The binder covers a surface built from an exposed β-strand, a second strand beside it and the neighboring loops, all on a UbiC transcription regulator-associated domain-containing protein from Streptomyces. The structures and the effect of every substitution come from computational prediction, and none has been confirmed by experiment.

The target sequence is MIRRSRVYRDRHGIVAHSTSWIPARYGKLIPQLAESERLTGGTSLQLIAQVTGHPISHRIDTASARLVTPEYAQLLELDPEHPPTEPVVVMTAKFVNSEGSTVEYGVDLGGPGRTWRTESEVSP

The starting design, an 87-residue minibinder, is MDRDDDGGLTITIRENSTGVEVEVTNSDGETVTLELPPPRPAYRRDLMRSLQEALLRAVRERMPRRRLFRRVRRVVKREARRAAREQ

Computed backbone of the complex, before any changes:
């Protein structure tokens, strides 16, 4: 599995910790997925669809919320001795192509009390 | 209650080329499913933001599961109506 992770920050701290997993076979076809922090020529999903000829047919997302666990506190760079009272959102996404293959799975952890993508999205 | 008192909901959203299906399942296995036309990306972001806000509020307030379920159902129906008007 290729793992890609990123931390999103604003002036108030961490907005989200994002991790994506991509089957290792796509790294052989698209070396930058495994070798580069920054992709060029498109998103991981676009690049995979272009190289394989199999577009994404559907996605399955989940959303839930919980109090911060010690593991999540570490990923969000929070003090485990002073856990926040604000809950966090946990988002998952699974992307499946036209052959029925999962091409990417992601987990996003929002910072305490934060909604994901509120500050990073541009109005359409 | 000491049983599933941290009762989060898991909201599952299935999106394909013909539309979006939103499934809300509580910890007791009750499920509500709504079908929406294929939304523009902005509608999906608005839906996800509203759902996240409801989930966060429910944890903050220790909201009873039935109340959270009703609130999430209301959010989904509101966003479905909004998406239909913009078609």
């Amino acid at each position: 599995m290729i793992r890609r992770s990123r931390v999103y920050r604003d002036r108030h701290g961490i907005v989200a910790h994002s991790t994506s997993w991509i089957p290792a076979r796509y790294g052989k076809l698209i070396p930058q997925l495994a070798e580069s922090e920054r992709l060029t020529g498109g998103t991981s999903l676009q690049l995979i669809a272009q190289v394989t000829g199999h577009p994404i047919s559907h996605r399955i997302d989940t959303a839930s919320a919980r109090l911060v666990t010690p593991e999540y506190a570490q990923l969000l760079e929070l003090d485990p001795e002073h856990p926040p009272t604000e809950p966090v959102v946990v988002m998952t996404a699974k992307f499946v192509n036209s052959e029925g293959s999962t091409v990417e799975y992601g987990v996003d952890l929002g910072g305490p009390g934060r909604t994901w993508r509120t500050e990073s999205e541009v109005s359409p | 209650m000491d049983r599933d008192d941290d009762g989060g909901l898991t909201i599952t959203i299935r999106e394909n080329s013909t539309g979006v299906e939103v499934e809300v399942t509580n910890s007791d296995g009750e499920t509500v499913t709504l079908e929406l036309p294929p939304p523009r990306p902005a509608y999906r972001r608005d839906l996800m933001r509203s759902l996240q806000e409801a989930l966060l509020r429910a944890v903050r307030e220790r909201m009873p599961r039935r109340r959270l379920f009703r609130r999430v159902r209301r959010v989904v129906k509101r966003e479905a109506r909004r998406a239909a008007r913009e078609q």

The binder's first strand pairs with the target's exposed strand, with backbone hydrogen bonds from Ile11, Ile13 and Glu15 to target Ala63, Asp61 and Arg59, respectively. Its first helix lies across the adjoining surface, from Arg44 near target Arg59 to Arg60 against target Glu86. Each candidate is made from the best design so far, the incumbent, and compared with it.

Arg44→Phe, in the binder's helix, is computed to be favorable. The arginine sits close to another positive charge, target Arg59, whereas the phenylalanine only grazes Arg59, Asp61 and Thr118. With so little new packing, relief of charge repulsion is a plausible explanation. The pose also moves, and the strand pairing slips by two residues: binder Leu9, Ile11 and Ile13 now bond to target Ala63, Asp61 and Arg59. This candidate becomes the incumbent.

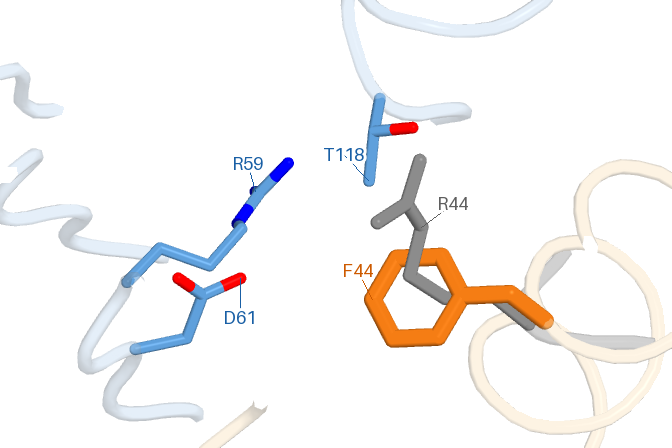
Arg44→Phe with target Arg59, Asp61 and Thr118, showing the old side chain in gray, the new one in orange and the target's residues in blue. The close-ups each come from a single predicted structure, whose polar contacts are dashed; the text goes by what most predictions agree on, which may be fewer bonds.

Arg3→Leu together with Leu56→Arg is computed to be neutral. Leu3, in a binder loop, brushes target Val90 and Thr92, where the arginine had no steady contact. In the helix, Leu56 packs against target Pro87, Val88, Val89 and Gly113; Arg56 gives up Val88 but hydrogen-bonds to Thr115 and the backbone of Arg114. The two substitutions may each matter little or may offset one another, and neither is kept.

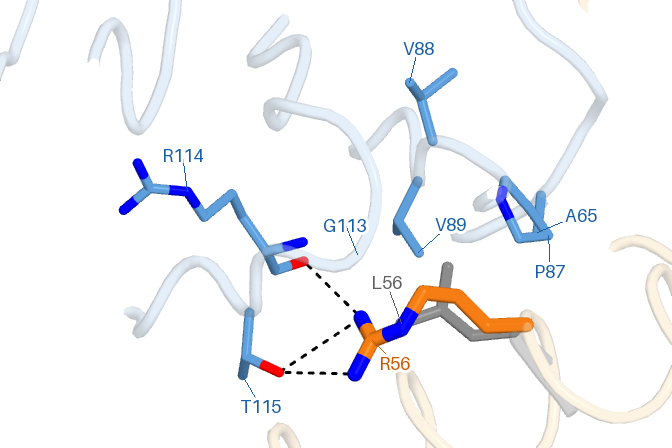
Leu56→Arg with target Pro87, Val88, Val89, Gly113, Arg114 and Thr115.

The helix substitution Met48→Gln makes no appreciable computed difference. Glutamine retains methionine's packing against target Met91 and adds hydrogen bonds to Asp61 and Thr118. Elsewhere binder Phe44 settles against target Arg59, while Gln52 and Val59 lose their packing on target Met91 and Leu67. The new bonds may only repay the cost of taking an amide out of water. Met48 stays.

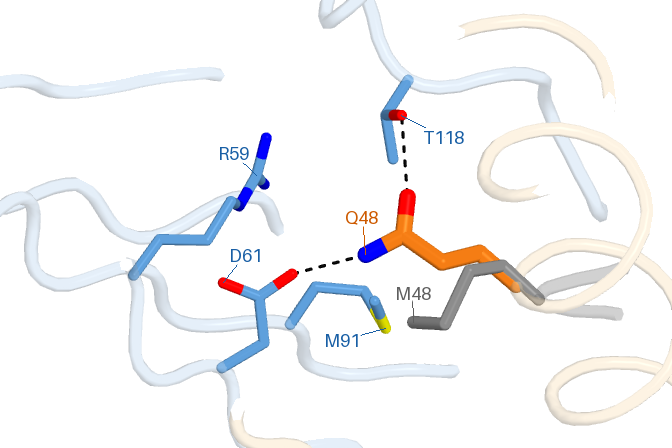
Met48→Gln with target Arg59, Asp61, Met91 and Thr118.

On the binder's strand, Thr10→Glu is computed to be neutral. The threonine only skims target Ile60, Asp61 and Thr62, and the longer glutamate reaches far enough to pack on Ile60. Its charge finds no partner, which may be why the added contact brings nothing, and the incumbent stands.

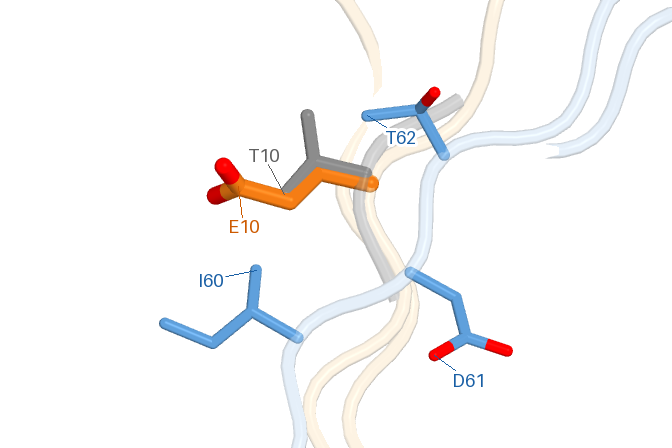
Thr10→Glu with target Ile60, Asp61 and Thr62.

Combining Thr10→Ile and Glu15→Thr in that strand is computed to be favorable. Ile10 packs on target Thr62, and Thr15 both packs on Arg59 and bonds to its backbone, where Glu15 had only grazed Ser57. The pairing returns to its starting register, with binder Ile11 opposite target Ala63 and Ile13 opposite Asp61. Both new residues are β-branched and suit a strand, so they may steady this alignment, though the credit cannot be divided. Both join Phe44 in the new incumbent.

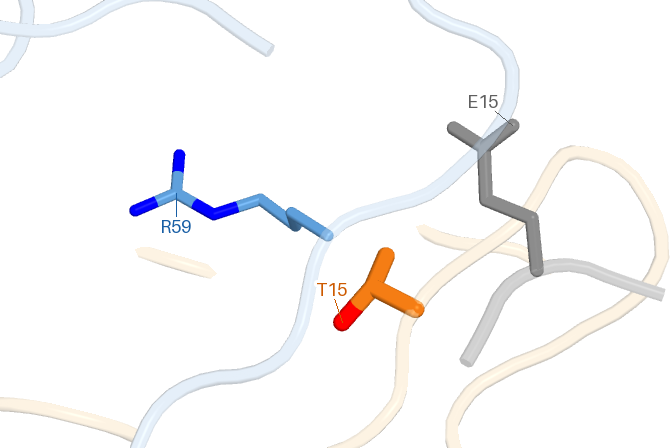
Glu15→Thr with target Arg59, with the old binder laid onto the new pose.

Leu56→Arg, now on its own, is computed to be strongly unfavorable. As before, the arginine trades packing on target Val88 for hydrogen bonds to Arg114 and Thr115. Here the pose shifts, and binder Phe44, Met48 and Gln52 lose their packing on target Arg59, Asp61 and Met91, respectively. A long, charged side chain seems to unseat the helix in this design. The earlier neutral result came with Leu3 and a different strand register, so the cost apparently depends on context. Leu56 remains.

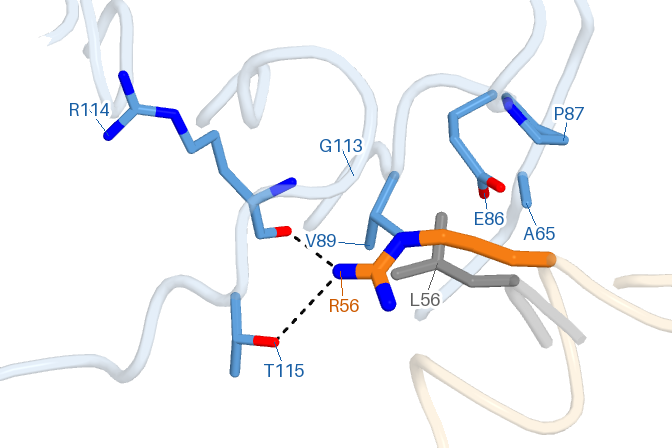
Leu56→Arg with target Glu86, Pro87, Val89, Gly113, Arg114 and Thr115.

For Arg45→Asn with Leu56→Arg, both in the helix, the computed effect is highly unfavorable. The incumbent's Arg45 forms a salt bridge with target Glu119; the shorter, uncharged asparagine cannot, and rests on Arg117 instead. Arg56 makes the same exchange of packing for hydrogen bonds. Since Arg56 alone is enough for a large loss, this says little about the salt bridge's worth, and the pair is dropped.

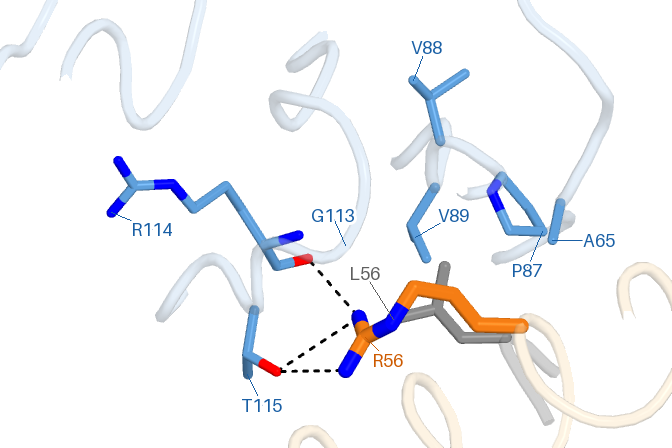
Leu56→Arg with target Ala65, Pro87, Val89, Gly113, Arg114 and Thr115.

Phe44→Tyr, which adds only a hydroxyl to the helix, is computed to be unfavorable. Phenylalanine packs against target Arg59. Tyrosine instead hydrogen-bonds to Asp61 and lies against Thr118, Glu119 and Ser120, while binder Met48 loses its contact with Asp61. The hydroxyl may draw the ring away from a better position, despite the extra contacts. Phe44 is retained.

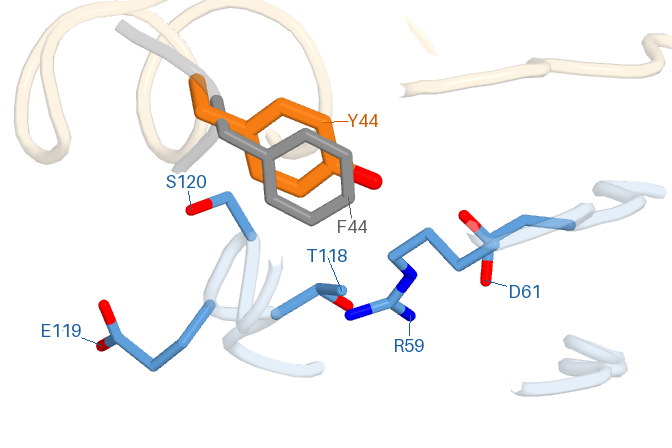
Phe44→Tyr with target Arg59, Asp61, Thr118, Glu119 and Ser120.

Pairing Ile13→Leu in the strand with Leu56→Arg in the helix is computed to be very unfavorable. Leu13 preserves the backbone bond to target Asp61 but lacks isoleucine's packing against it. Arg56 again leaves target Val88 and reaches Arg114 and Thr115, and binder Arg60 no longer packs on target Glu86. The arginine at 56 could account for the whole loss, so Leu13 cannot be judged separately. Neither is adopted.

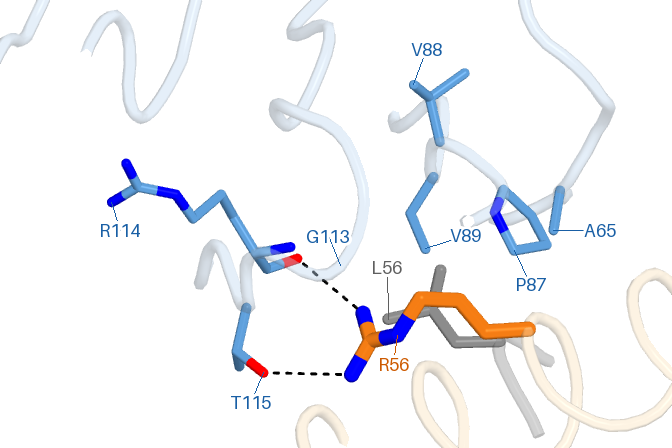
Leu56→Arg with target Pro87, Val88, Val89, Gly113, Arg114 and Thr115.

Leu56→Phe is computed to be strongly unfavorable. The ring keeps all of leucine's partners and extends to target Arg114 and Thr115, yet binder Ile13, Phe44 and Arg45 lose their packing on target Asp61, Arg59 and Glu119. Phenylalanine is uncharged, so charge cannot be the whole problem at this position. More likely, in this pose, a side chain larger than leucine disturbs how the rest of the binder sits. The incumbent holds.

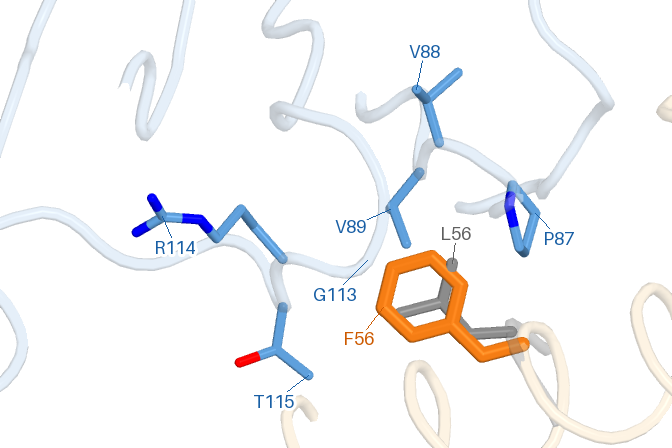
Leu56→Phe with target Pro87, Val88, Val89, Gly113, Arg114 and Thr115.

With Arg49→Glu, a charge reversal on the helix, the computed outcome is essentially unchanged. The arginine makes only glancing contact with target Thr115, and the glutamate hydrogen-bonds to it. This position is probably peripheral enough that water competes well for such a bond. Arg49 stays.

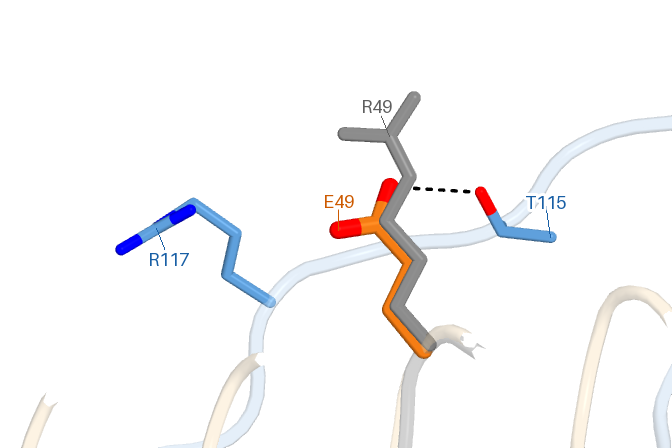
Arg49→Glu with target Thr115 and Arg117.

Farther along the helix, Arg60→Ser is computed to be unfavorable. Arginine packs against target Glu86 and Pro87 and forms a salt bridge with Glu86, while serine can barely reach Pro87. No other contact changes, so the loss most likely reflects the missing reach and positive charge beside this acidic loop. Arg60 is kept.

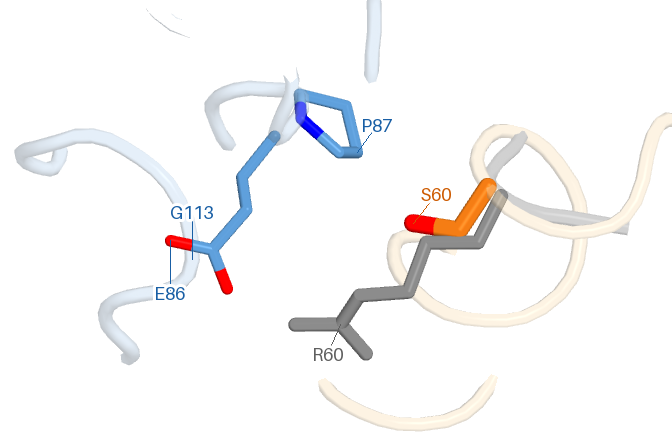
Arg60→Ser with target Glu86, Pro87 and Gly113.

The adjacent strand substitutions Thr12→Gln and Ile13→Tyr are together computed to be highly unfavorable. Gln12 packs on target Ile60, which threonine only brushed, and Tyr13 keeps both the backbone bond and the packing with Asp61. Binder Arg14 moves from target Ile60 to His58, and Phe44 and Arg45 lose their packing on target Arg59 and Glu119. Replacing two β-branched residues with larger ones may upset the fit of strand and helix, but neither can be singled out. Both are discarded.

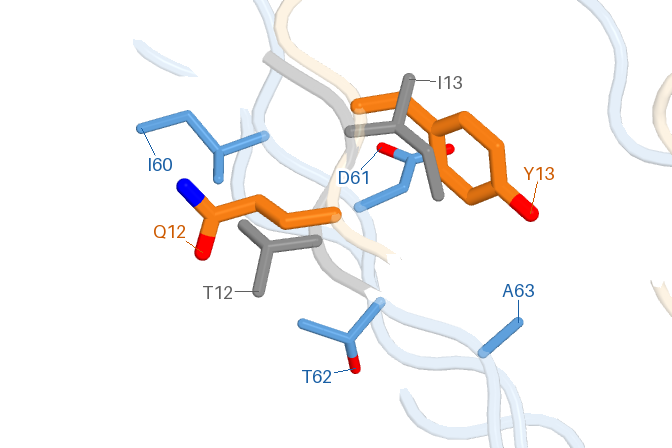
Thr12→Gln and Ile13→Tyr with target Ile60, Asp61, Thr62 and Ala63.

A candidate carrying Leu9→Val and Gln52→Ser is computed to be unfavorable. At loop position 9, either residue only skims target Ala63 and Ser64. In the helix, Ser52 retains glutamine's packing on target Val89 and Thr115 and its hydrogen bond to the Trp116 backbone, but falls short of Met91. Binder Arg45 also loses its salt bridge to target Glu119. The shorter side chain at 52 is the likelier cause, though it is not tested alone, and the incumbent remains.

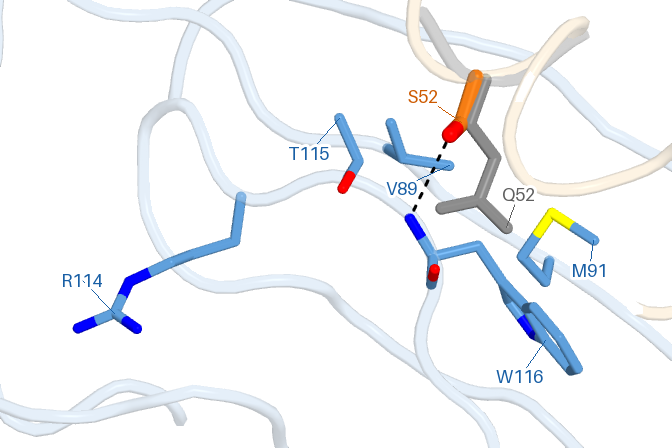
Gln52→Ser with target Val89, Met91, Arg114, Thr115 and Trp116.

Asp6→Ser plus Leu55→Phe gives a computed effect that is strongly unfavorable. In the binder's loop, Ser6 gains a backbone hydrogen bond to target Ala65, where aspartate merely grazed Arg66. In the helix, Phe55 packs on target Ala63 and Ser64 just as leucine does. The contacts do not explain the loss, although crowding by the ring is conceivable. Neither substitution is carried forward.

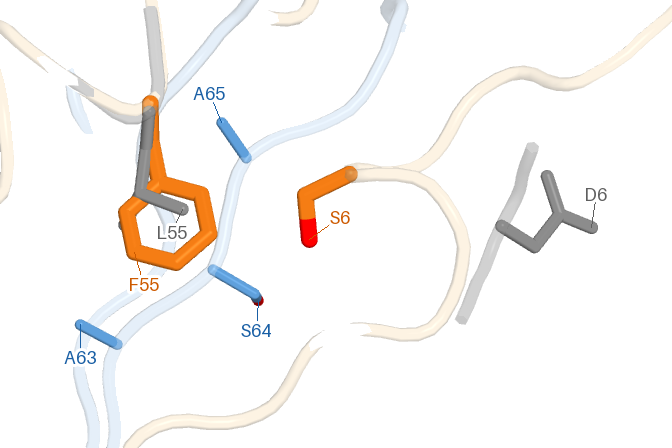
Leu55→Phe and Asp6→Ser with target Ala63, Ser64 and Ala65.

In the helix, Arg45→Ile with Leu56→Phe is computed to be very unfavorable. Ile45 exchanges the salt bridge to target Glu119 for packing on Ser120. Phe56 adds target Thr115 to leucine's partners, while binder Ile13 and Met48 lose their packing on target Asp61, and Arg60 its packing on Glu86. Phe56 is already costly alone, which leaves the effect of Ile45 unknown. The incumbent is unchanged.

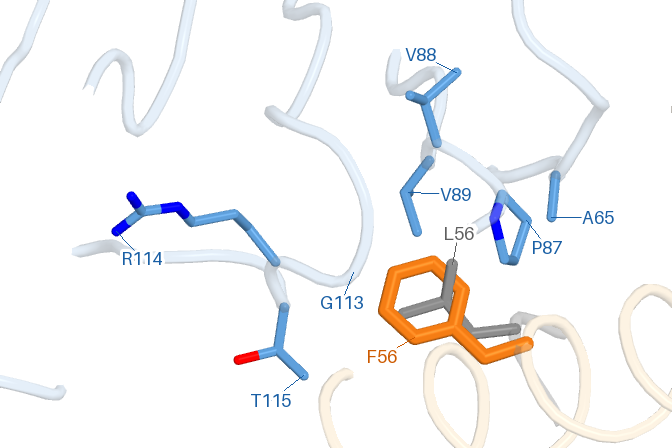
Leu56→Phe with target Pro87, Val88, Val89, Gly113 and Thr115.

Asn16→Thr, on the binder's strand, is computed to be unfavorable. Both residues pack against target His58 and nothing else changes, so the contacts offer no explanation. β-branching is evidently no general recipe for this strand, and Asn16 stays.

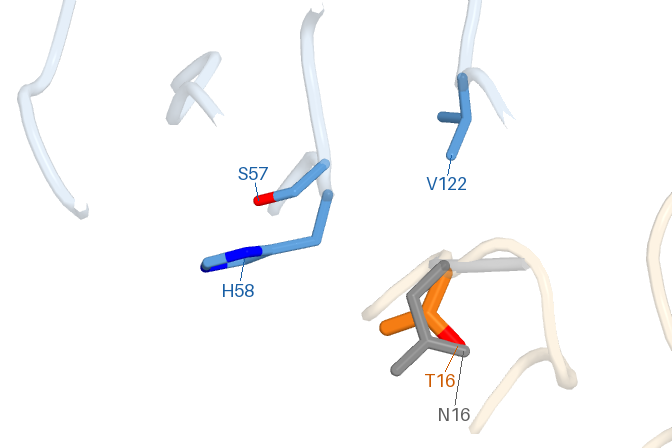
Asn16→Thr with target Ser57, His58 and Val122.

Asp6→Gln with Met48→Val is computed to be neutral. Gln6 has no steady contact with the target, giving up aspartate's slight touch on Arg66. On the helix, Val48 packs on target Thr118 where methionine packed on Asp61, and binder Ile13 and Gln52 lose their packing on target Asp61 and Met91. Taken with the glutamine result, this suggests that position 48 is fairly tolerant. The pair is not kept.

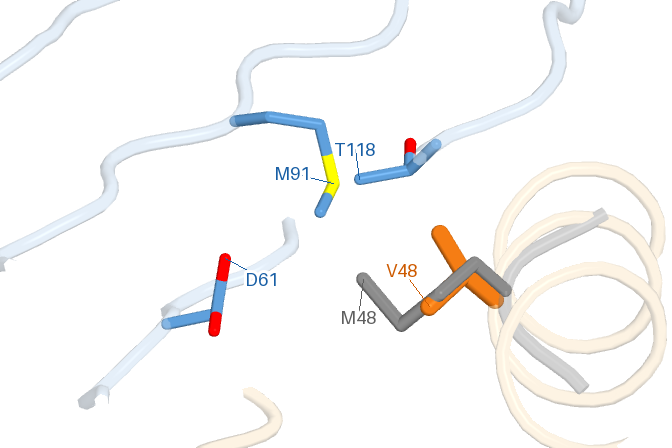
Met48→Val with target Asp61, Met91 and Thr118.

The best design overall carries Arg44→Phe, Thr10→Ile and Glu15→Thr. Together they are computed to be strongly favorable relative to the start, and the interface is predicted with confidence.

Its sequence is MDRDDDGGLIITIRTNSTGVEVEVTNSDGETVTLELPPPRPAYFRDLMRSLQEALLRAVRERMPRRRLFRRVRRVVKREARRAAREQ

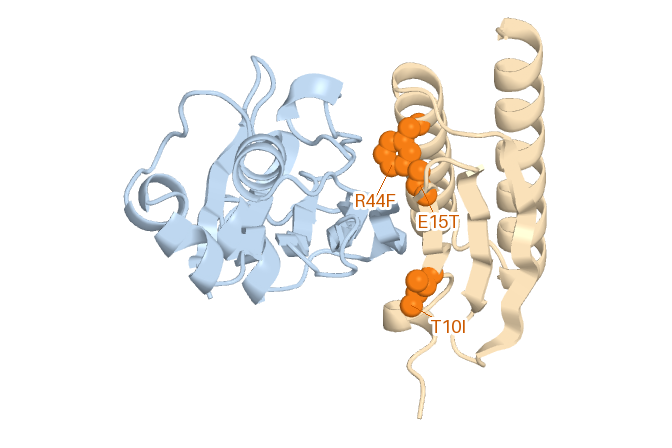
The whole final complex, with the target in pale blue, the binder in pale orange and the side chains that differ from the start as orange spheres.

For this target, the predictions favor a binder strand whose backbone pairs through positions 11, 13 and 15 with target Ala63, Asp61 and Arg59. Isoleucine at 10 and threonine at 15 are favored as a pair, and asparagine is preferred to threonine at 16, beside target His58. Enlarging positions 12 and 13 together is disfavored.

On the helix, the predictions favor phenylalanine at 44 against target Arg59, over both a like-charged arginine and a hydroxyl-bearing tyrosine. In the final pose, position 56 wants leucine against target Pro87, Val88, Val89 and Gly113, and the larger arginine and phenylalanine are to be avoided. Position 60 wants a long, positive side chain for target Glu86. Gln52 and Leu55 are worth keeping on weaker evidence, since each is changed only alongside another residue. Arg45, paired with target Glu119, and Val59, against Ala65, Leu67 and Pro87, also contribute contacts, but their separate value is untested. Positions 48 and 49 allow more freedom. Added side-chain hydrogen bonds bring no predicted gain here, and the models generally favor side chains that fit without disturbing the packing along the rest of the interface.